# Fitting a minibinder to a response regulator's strands

A phenylalanine sits on a strand of this target, beside an isoleucine and a tyrosine, forming a hydrophobic patch bordered by charged side chains. The target is a LytR/AlgR family response regulator transcription factor from Aliarcobacter, possibly just one domain of it. All structures and outcomes here were computed, and none came from an assay.

Target sequence: MNLKKILQRISIYKEEKNISKKILGKVSDKIYLVETDEIFYIKADLDEIIIRTKDNFVYAKKKIGDIEEILKDKNFFRVHRSYIVNVDKIKSIKSIEQSKLEIFFNGIDEFIVSSKDGAKDFREYLDKKSI

Starting 94-residue minibinder: SREELARRILEKIEEGERIIREALEEVEDPDDRAEFRGDMSFFRGMKGYLRRNGGKDPDDPSSPPFDLEEAEKAVNMIYREMLRRIEAYKRRQQ

Predicted structure:
């Protein structure tokens, strides 16, 4: 809470877009600021998240809703209660019989499976973007 | 030790892969099968990741950062979710 307000004030004094576009994470006992354009997807379980970058998994003690708010003006989309994907990193999407989506990325091997509701919402989102 | 941690993570991945293979012999619903295939893709990808990076020194400036403790947290998170999915599937079959 206080940390969020402090970061907002620092953003005003510095290059606000650079600071406000980073997520604080942890790799080992080191703390990193993860650039949003490095992120492929975010997986959450309760109040913990794992941020997937090309070469790493970055842990943070955060709720997925807080991350979703930080990313709301970026091309990220929540496709599952436990997953947010970076739409700019998607290579292809496979539909499972008009239900869930399998989402594949350029540069990592794993894929993400949406929820049924997330698939419906994401299809609508993509339809609006097709023009 | 770093070697012991890497071995522990690989063992959990291989156990997860075995569990998913067994589940896919019984699970018929396409959405449930897709979720298990997603878990399998994570485990296979993490195995490749560990093979490429598990022996590297994270302080070596010529290699990207790598953290076995964070990799273990990611594997544990997927593994727990996989087990919850199996249990939910079994409840629906009753």
């Amino acid at each position: 809470m206080n940390l969020k307000k402090i970061l907002q004030r620092i953003s005003i004094y510095k290059e606000e877009k650079n600071i406000s576009k980073k997520i604080l994470g942890k790799v080992s006992d080191k703390i990193y600021l993860v650039e949003t354009d490095e992120i492929f997807y975010i997986k959450a379980d309760l109040d913990e998240i794992i941020i997937r970058t090309k070469d790493n998994f970055v842990y943070a003690k955060k709720k997925i809703g807080d991350i979703e708010e930080i990313l709301k003006d970026k091309n990220f989309f929540r496709v599952h209660r436990s997953y947010i994907v970076n739409v700019d990193k998607i290579k292809s999407i496979k539909s499972i019989e008009q239900s869930k989506l399998e989402i594949f990325f350029n540069g990592i091997d794993e894929f993400i499976v949406s929820s049924k509701d997330g698939a419906k919402d994401f299809r609508e989102y993509l339809d609006k973007k097709s023009i | 030790s770093r070697e012991e941690l890497a071995r522990r993570i690989l063992e959990k991945i291989e156990e997860g892969e075995r569990i998913i293979r067994e589940a896919l012999e019984e699970v018929e619903d396409p959405d449930d099968r897709a979720e298990f295939r997603g878990d399998m893709s994570f485990f296979r990808g993490m195995k490749g990741y560990l093979r490429r990076n598990g022996g590297k020194d994270p302080d070596d400036p010529s290699s990207p950062p790598f953290d076995l403790e964070e990799a273990e947290k990611a594997v544990n998170m997927i593994y727990r979710e996989m087990l919850r999915r199996i249990e939910a599937y079994k409840r629906r079959q009753q």

The binder's second and third helices covered the patch, formed by target F57, I50 and Y59. Each variant was built from, and compared with, the best design so far. Substitutions always refer to the binder.

## The charged rim and the central patch

E35->F/R84->H was predicted to weaken binding greatly and was discarded. On helix 2, E35 had formed a salt bridge with target K100; phenylalanine lay against H80, K100 and V113 but offered no charge. On helix 3, histidine lost R84's salt bridge to target D45. Either loss could have mattered.

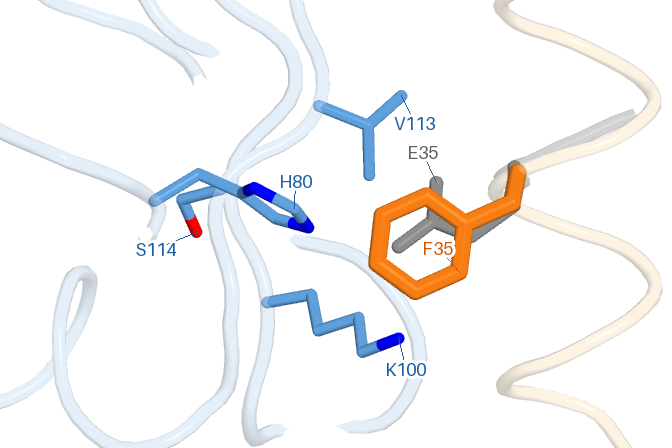
E35->F near target H80, K100 and V113, with the old side chain gray, the new one orange and target residues blue. Throughout, dashed lines are the polar contacts of just the one model drawn; the description keeps to bonds found in a majority of the models.

With F66->L/M77->L, the modelled interaction got stronger, and both were kept. Loop residue F66 had only grazed target N56, and leucine made no steady contact. On helix 3, L77 retained methionine's contacts with target D45, E48 and I50, trading K43 for A44 and I49. The binder shifted, bringing its F42 and I78 onto I50, so better hydrophobic packing may explain the gain.

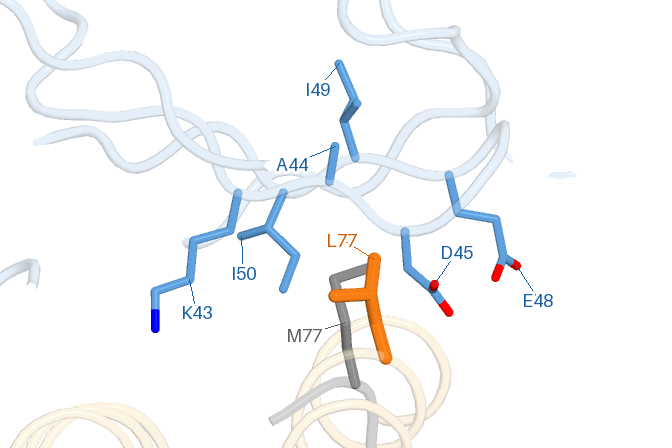
M77->L beside target A44, D45, E48, I49 and I50.

E70->M/E81->K, both on helix 3, strengthened predicted binding and was carried forward. E70 had rested against target Y59, whereas the flexible, nonpolar methionine spread across G25, K26, V27, Y32, V58 and Y59. K81 exchanged glutamate's hydrogen bond to target Y83 for bonds to S82 and the A44 backbone. It also put positive charge beside target D45, so either substitution could have helped.

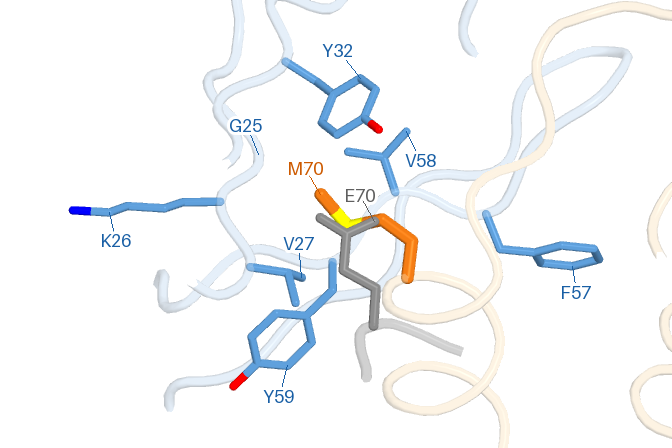
E70->M among target G25, K26, V27, Y32, V58 and Y59.

M40->L/M70->S made the modelled interaction much weaker and was dropped. Neither residue at position 40 held a target contact. S70 hydrogen-bonded to target Y59 and the F57 backbone, but methionine's broad coverage vanished and the binder moved. Serine was probably too short to fill this surface.

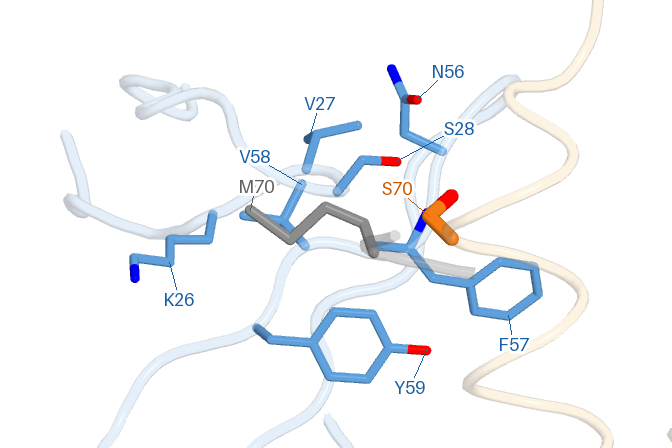
M70->S near target V27, F57, V58 and Y59.

Predicted binding also fell sharply with P30->A/A74->L, which was set aside. On helix 2, alanine kept proline's contact with target Q98 but lost E97. On helix 3, A74 had fitted against target I50 and F57, yet the larger leucine touched only I50. The binder shifted and its R52 approached the target's own R52, suggesting crowding at the center and charge repulsion at the edge.

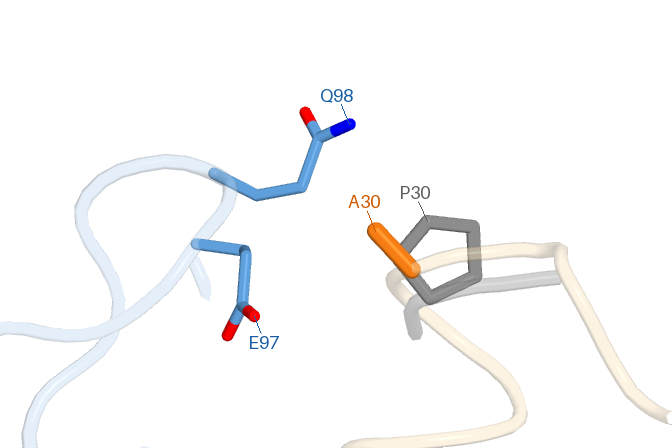
P30->A beside target E97 and Q98.

## The helix ends and flanks

E69->P/K73->S, early in helix 3, left predicted binding about the same and was not adopted. Proline gave up E69's salt bridge with target K30, while serine kept K73's contact with target Y59 but lost V27. These contacts appeared dispensable.

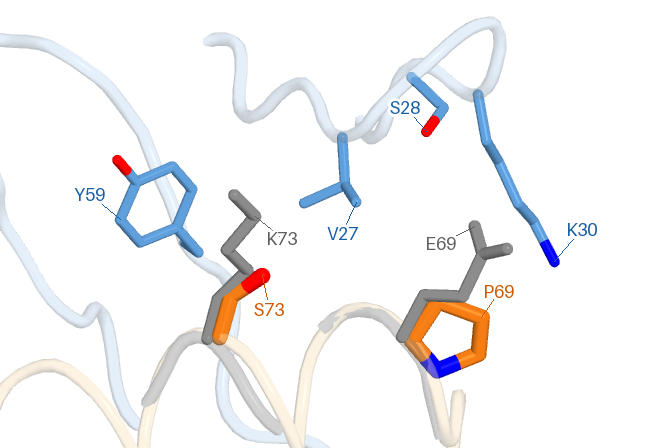
K73->S and E69->P near target V27, K30 and Y59.

G45->E/R84->P was predicted to weaken binding severely and was rejected. The complex could not be placed reliably, so any explanation is tentative. On helix 2, G45 had lain close to target E110, where a glutamate could be crowded and repelled. Proline at 84 removed the charge that paired with target D45 and could have distorted helix 3.

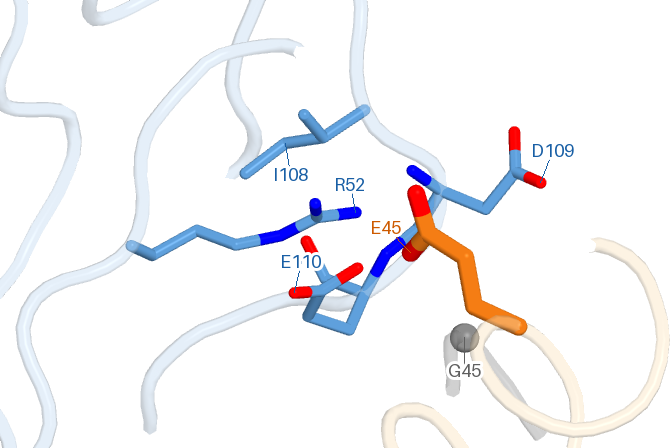
G45->E near target R52, D109 and E110, with the variant laid onto the earlier design's pose.

For S1->G/Y49->A/L77->V, the modelled interaction got stronger, and this became the best design so far. Position 1 had no steady contact either way. On helix 2, alanine surrendered Y49's packing and backbone hydrogen bond with target D55 and merely brushed F57. V77 kept target E48 and I50, left D45 and I49, and gained Y59. Compact valine may have suited the patch, though its contribution was not isolated.

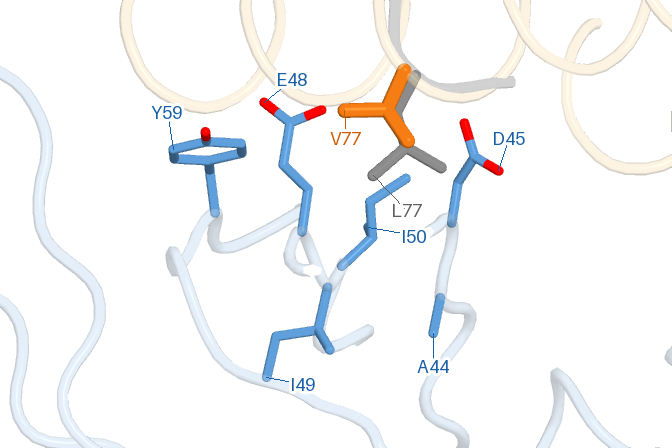
L77->V near target D45, E48, I50 and Y59.

E17->I/V27->A made no real difference to predicted binding and was not kept. These positions, in helix 1 and the following loop, had no steady target contact before or after.

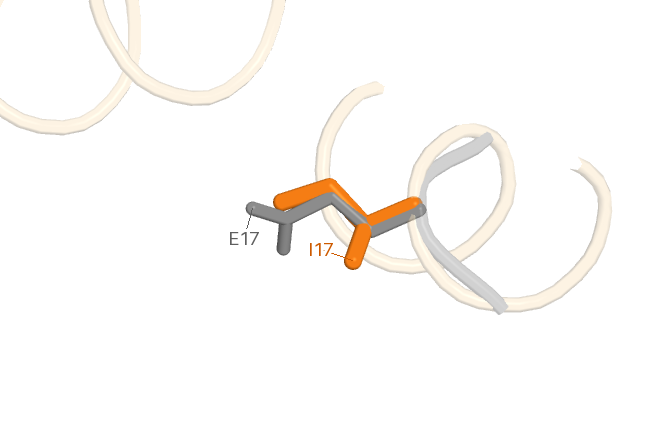
E17->I, with no target residue close enough to be drawn.

With R44->Q/N53->K/R85->L, the modelled interaction held level, and the best design so far stood. On helix 2, position 44 remained out of contact, while K53 formed a salt bridge with target D55 that asparagine had lacked. L85 lost arginine's faint touch on target Y83. An added ion pair at the rim, where water competes for charges, may be worth little.

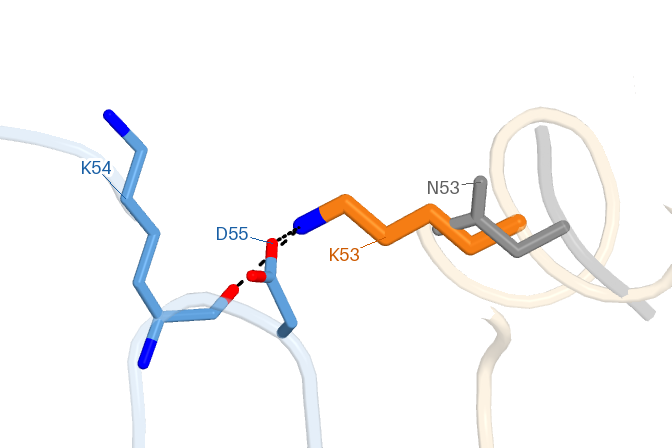
N53->K beside target K54 and D55.

## Helix 3 and its surroundings

L66->M/M70->E/V77->M left predicted binding essentially unchanged and was not retained. M66 skimmed target D55, N56 and F57, where leucine had by now settled against N56. E70 covered less than methionine but touched target V27 and Y32 and hydrogen-bonded to the Y59 backbone. M77 traded target Y59 for A44, D45 and I49. Methionine at 70 was thus replaceable in this combination, perhaps because glutamate, unlike serine, still reached V27.

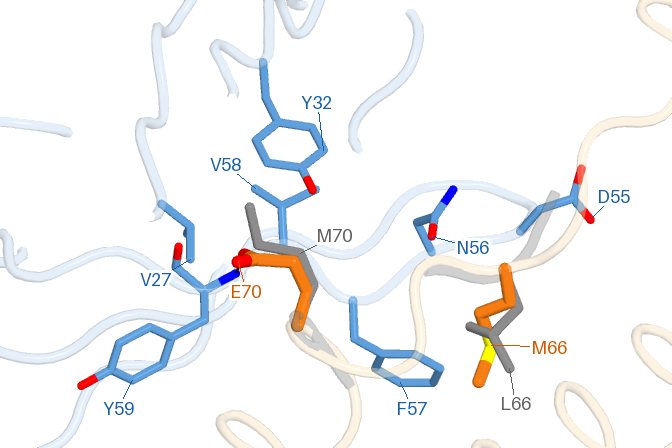
M70->E and L66->M near target V27, Y32, N56 and Y59.

The modelled interaction got far weaker with E69->M/R80->Y/R84->M, which was discarded. The original residues had formed salt bridges with target K30, E48 and D45, respectively. None of the uncharged replacements held a contact, and the binder shifted. Since E69 had been replaced earlier without evident cost, losing the arginines was the likelier cause.

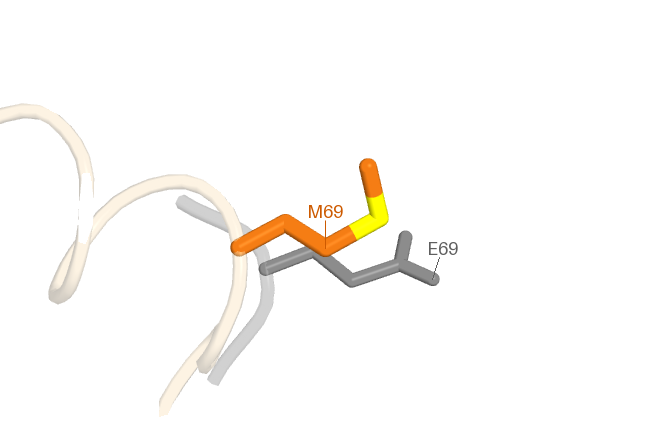
E69->M, with the old binder laid onto the new pose and no target residue close enough to be drawn.

L83->Q/I86->V had little effect on predicted binding and was not taken forward. Neither position, late in helix 3, contacted the target steadily with either side chain.

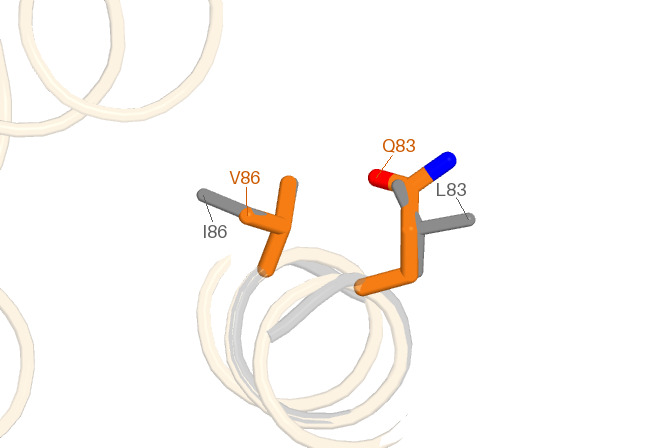
L83->Q and I86->V, with no target residue close enough to be drawn.

Predicted binding was likewise steady with V27->A/V75->A, which was not adopted. Neither the loop valine nor the helix 3 valine had engaged the target, and the alanines did not either.

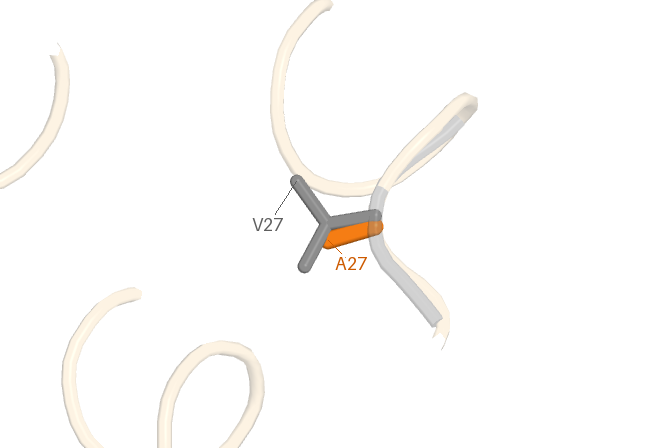
V27->A, with no target residue close enough to be drawn.

A34->V/K81->R neither strengthened nor weakened the modelled interaction appreciably and was left behind. On helix 2, valine turned alanine's glancing contacts into packing against target I96, E97, K100 and V113. R81 stayed beside target D45 but swapped lysine's hydrogen bonds to A44 and S82 for one to Y83, and approached the like-charged K43. Gains and losses may have cancelled.

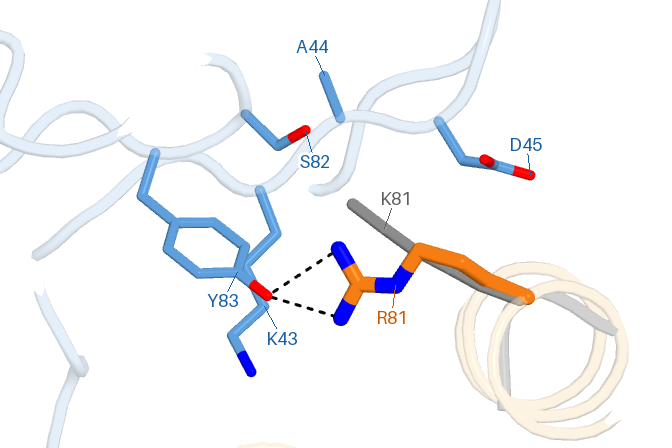
K81->R among target K43, A44, D45, S82 and Y83.

R37->K/V77->F/R84->E was predicted to weaken binding and was dropped. On helix 2, lysine lost R37's salt bridge to target E102 and only grazed F111. The bulky F77 kept target E48 and I50 but left Y59 for K43 and D45. E84 reversed the charge that had paired with D45 and made no steady contact. Any of these could have contributed.

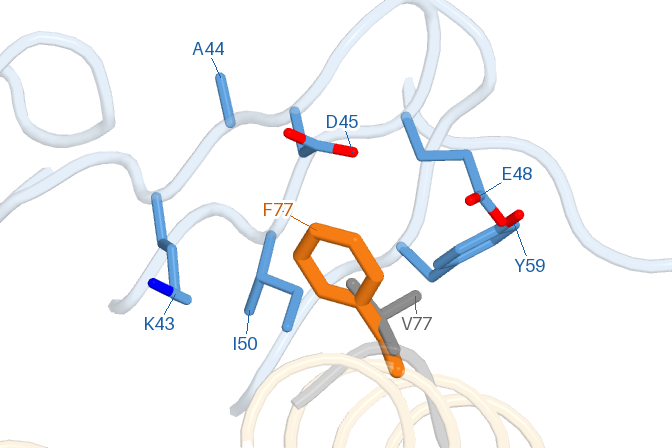
V77->F near target K43, D45, E48, I50 and Y59.

## The interface as a whole

The best design overall carried S1->G/Y49->A/F66->L/E70->M/M77->V/E81->K. Its predicted binding was far stronger than the starting design's, and its interface was modelled with confidence.

Final sequence: GREELARRILEKIEEGERIIREALEEVEDPDDRAEFRGDMSFFRGMKGALRRNGGKDPDDPSSPPLDLEMAEKAVNVIYRKMLRRIEAYKRRQQ

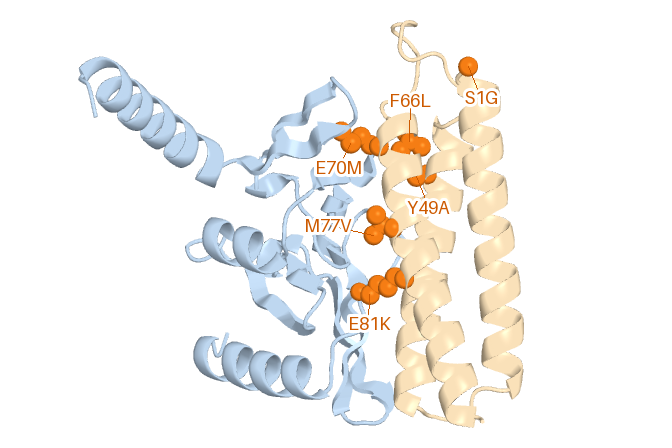
The final complex, with the target pale blue, the binder pale orange and the side chains that differ from the start as orange spheres.

The predictions favor a close hydrophobic fit over target I50, F57 and Y59, supplied by binder F42, M46, A74, V77 and I78. They point to a small residue at 74, an aliphatic one at 77, and a side chain at 70 long enough to reach target V27, such as methionine.

Around that core, they favor positive charge facing target D45 and E48, from binder R80, K81 and R84. Every variant replacing R84 had weaker predicted binding, although each carried other substitutions too. Binder R37, paired with target E102, may also be worth preserving, while the contacts of Y49 and E69 appeared expendable.

The changes to avoid, all inferred from combined substitutions, are removing the positive charge at 84, shrinking 70 to serine, adding bulk at 74, and placing an aromatic ring at 35 or 77 or an acid at 45.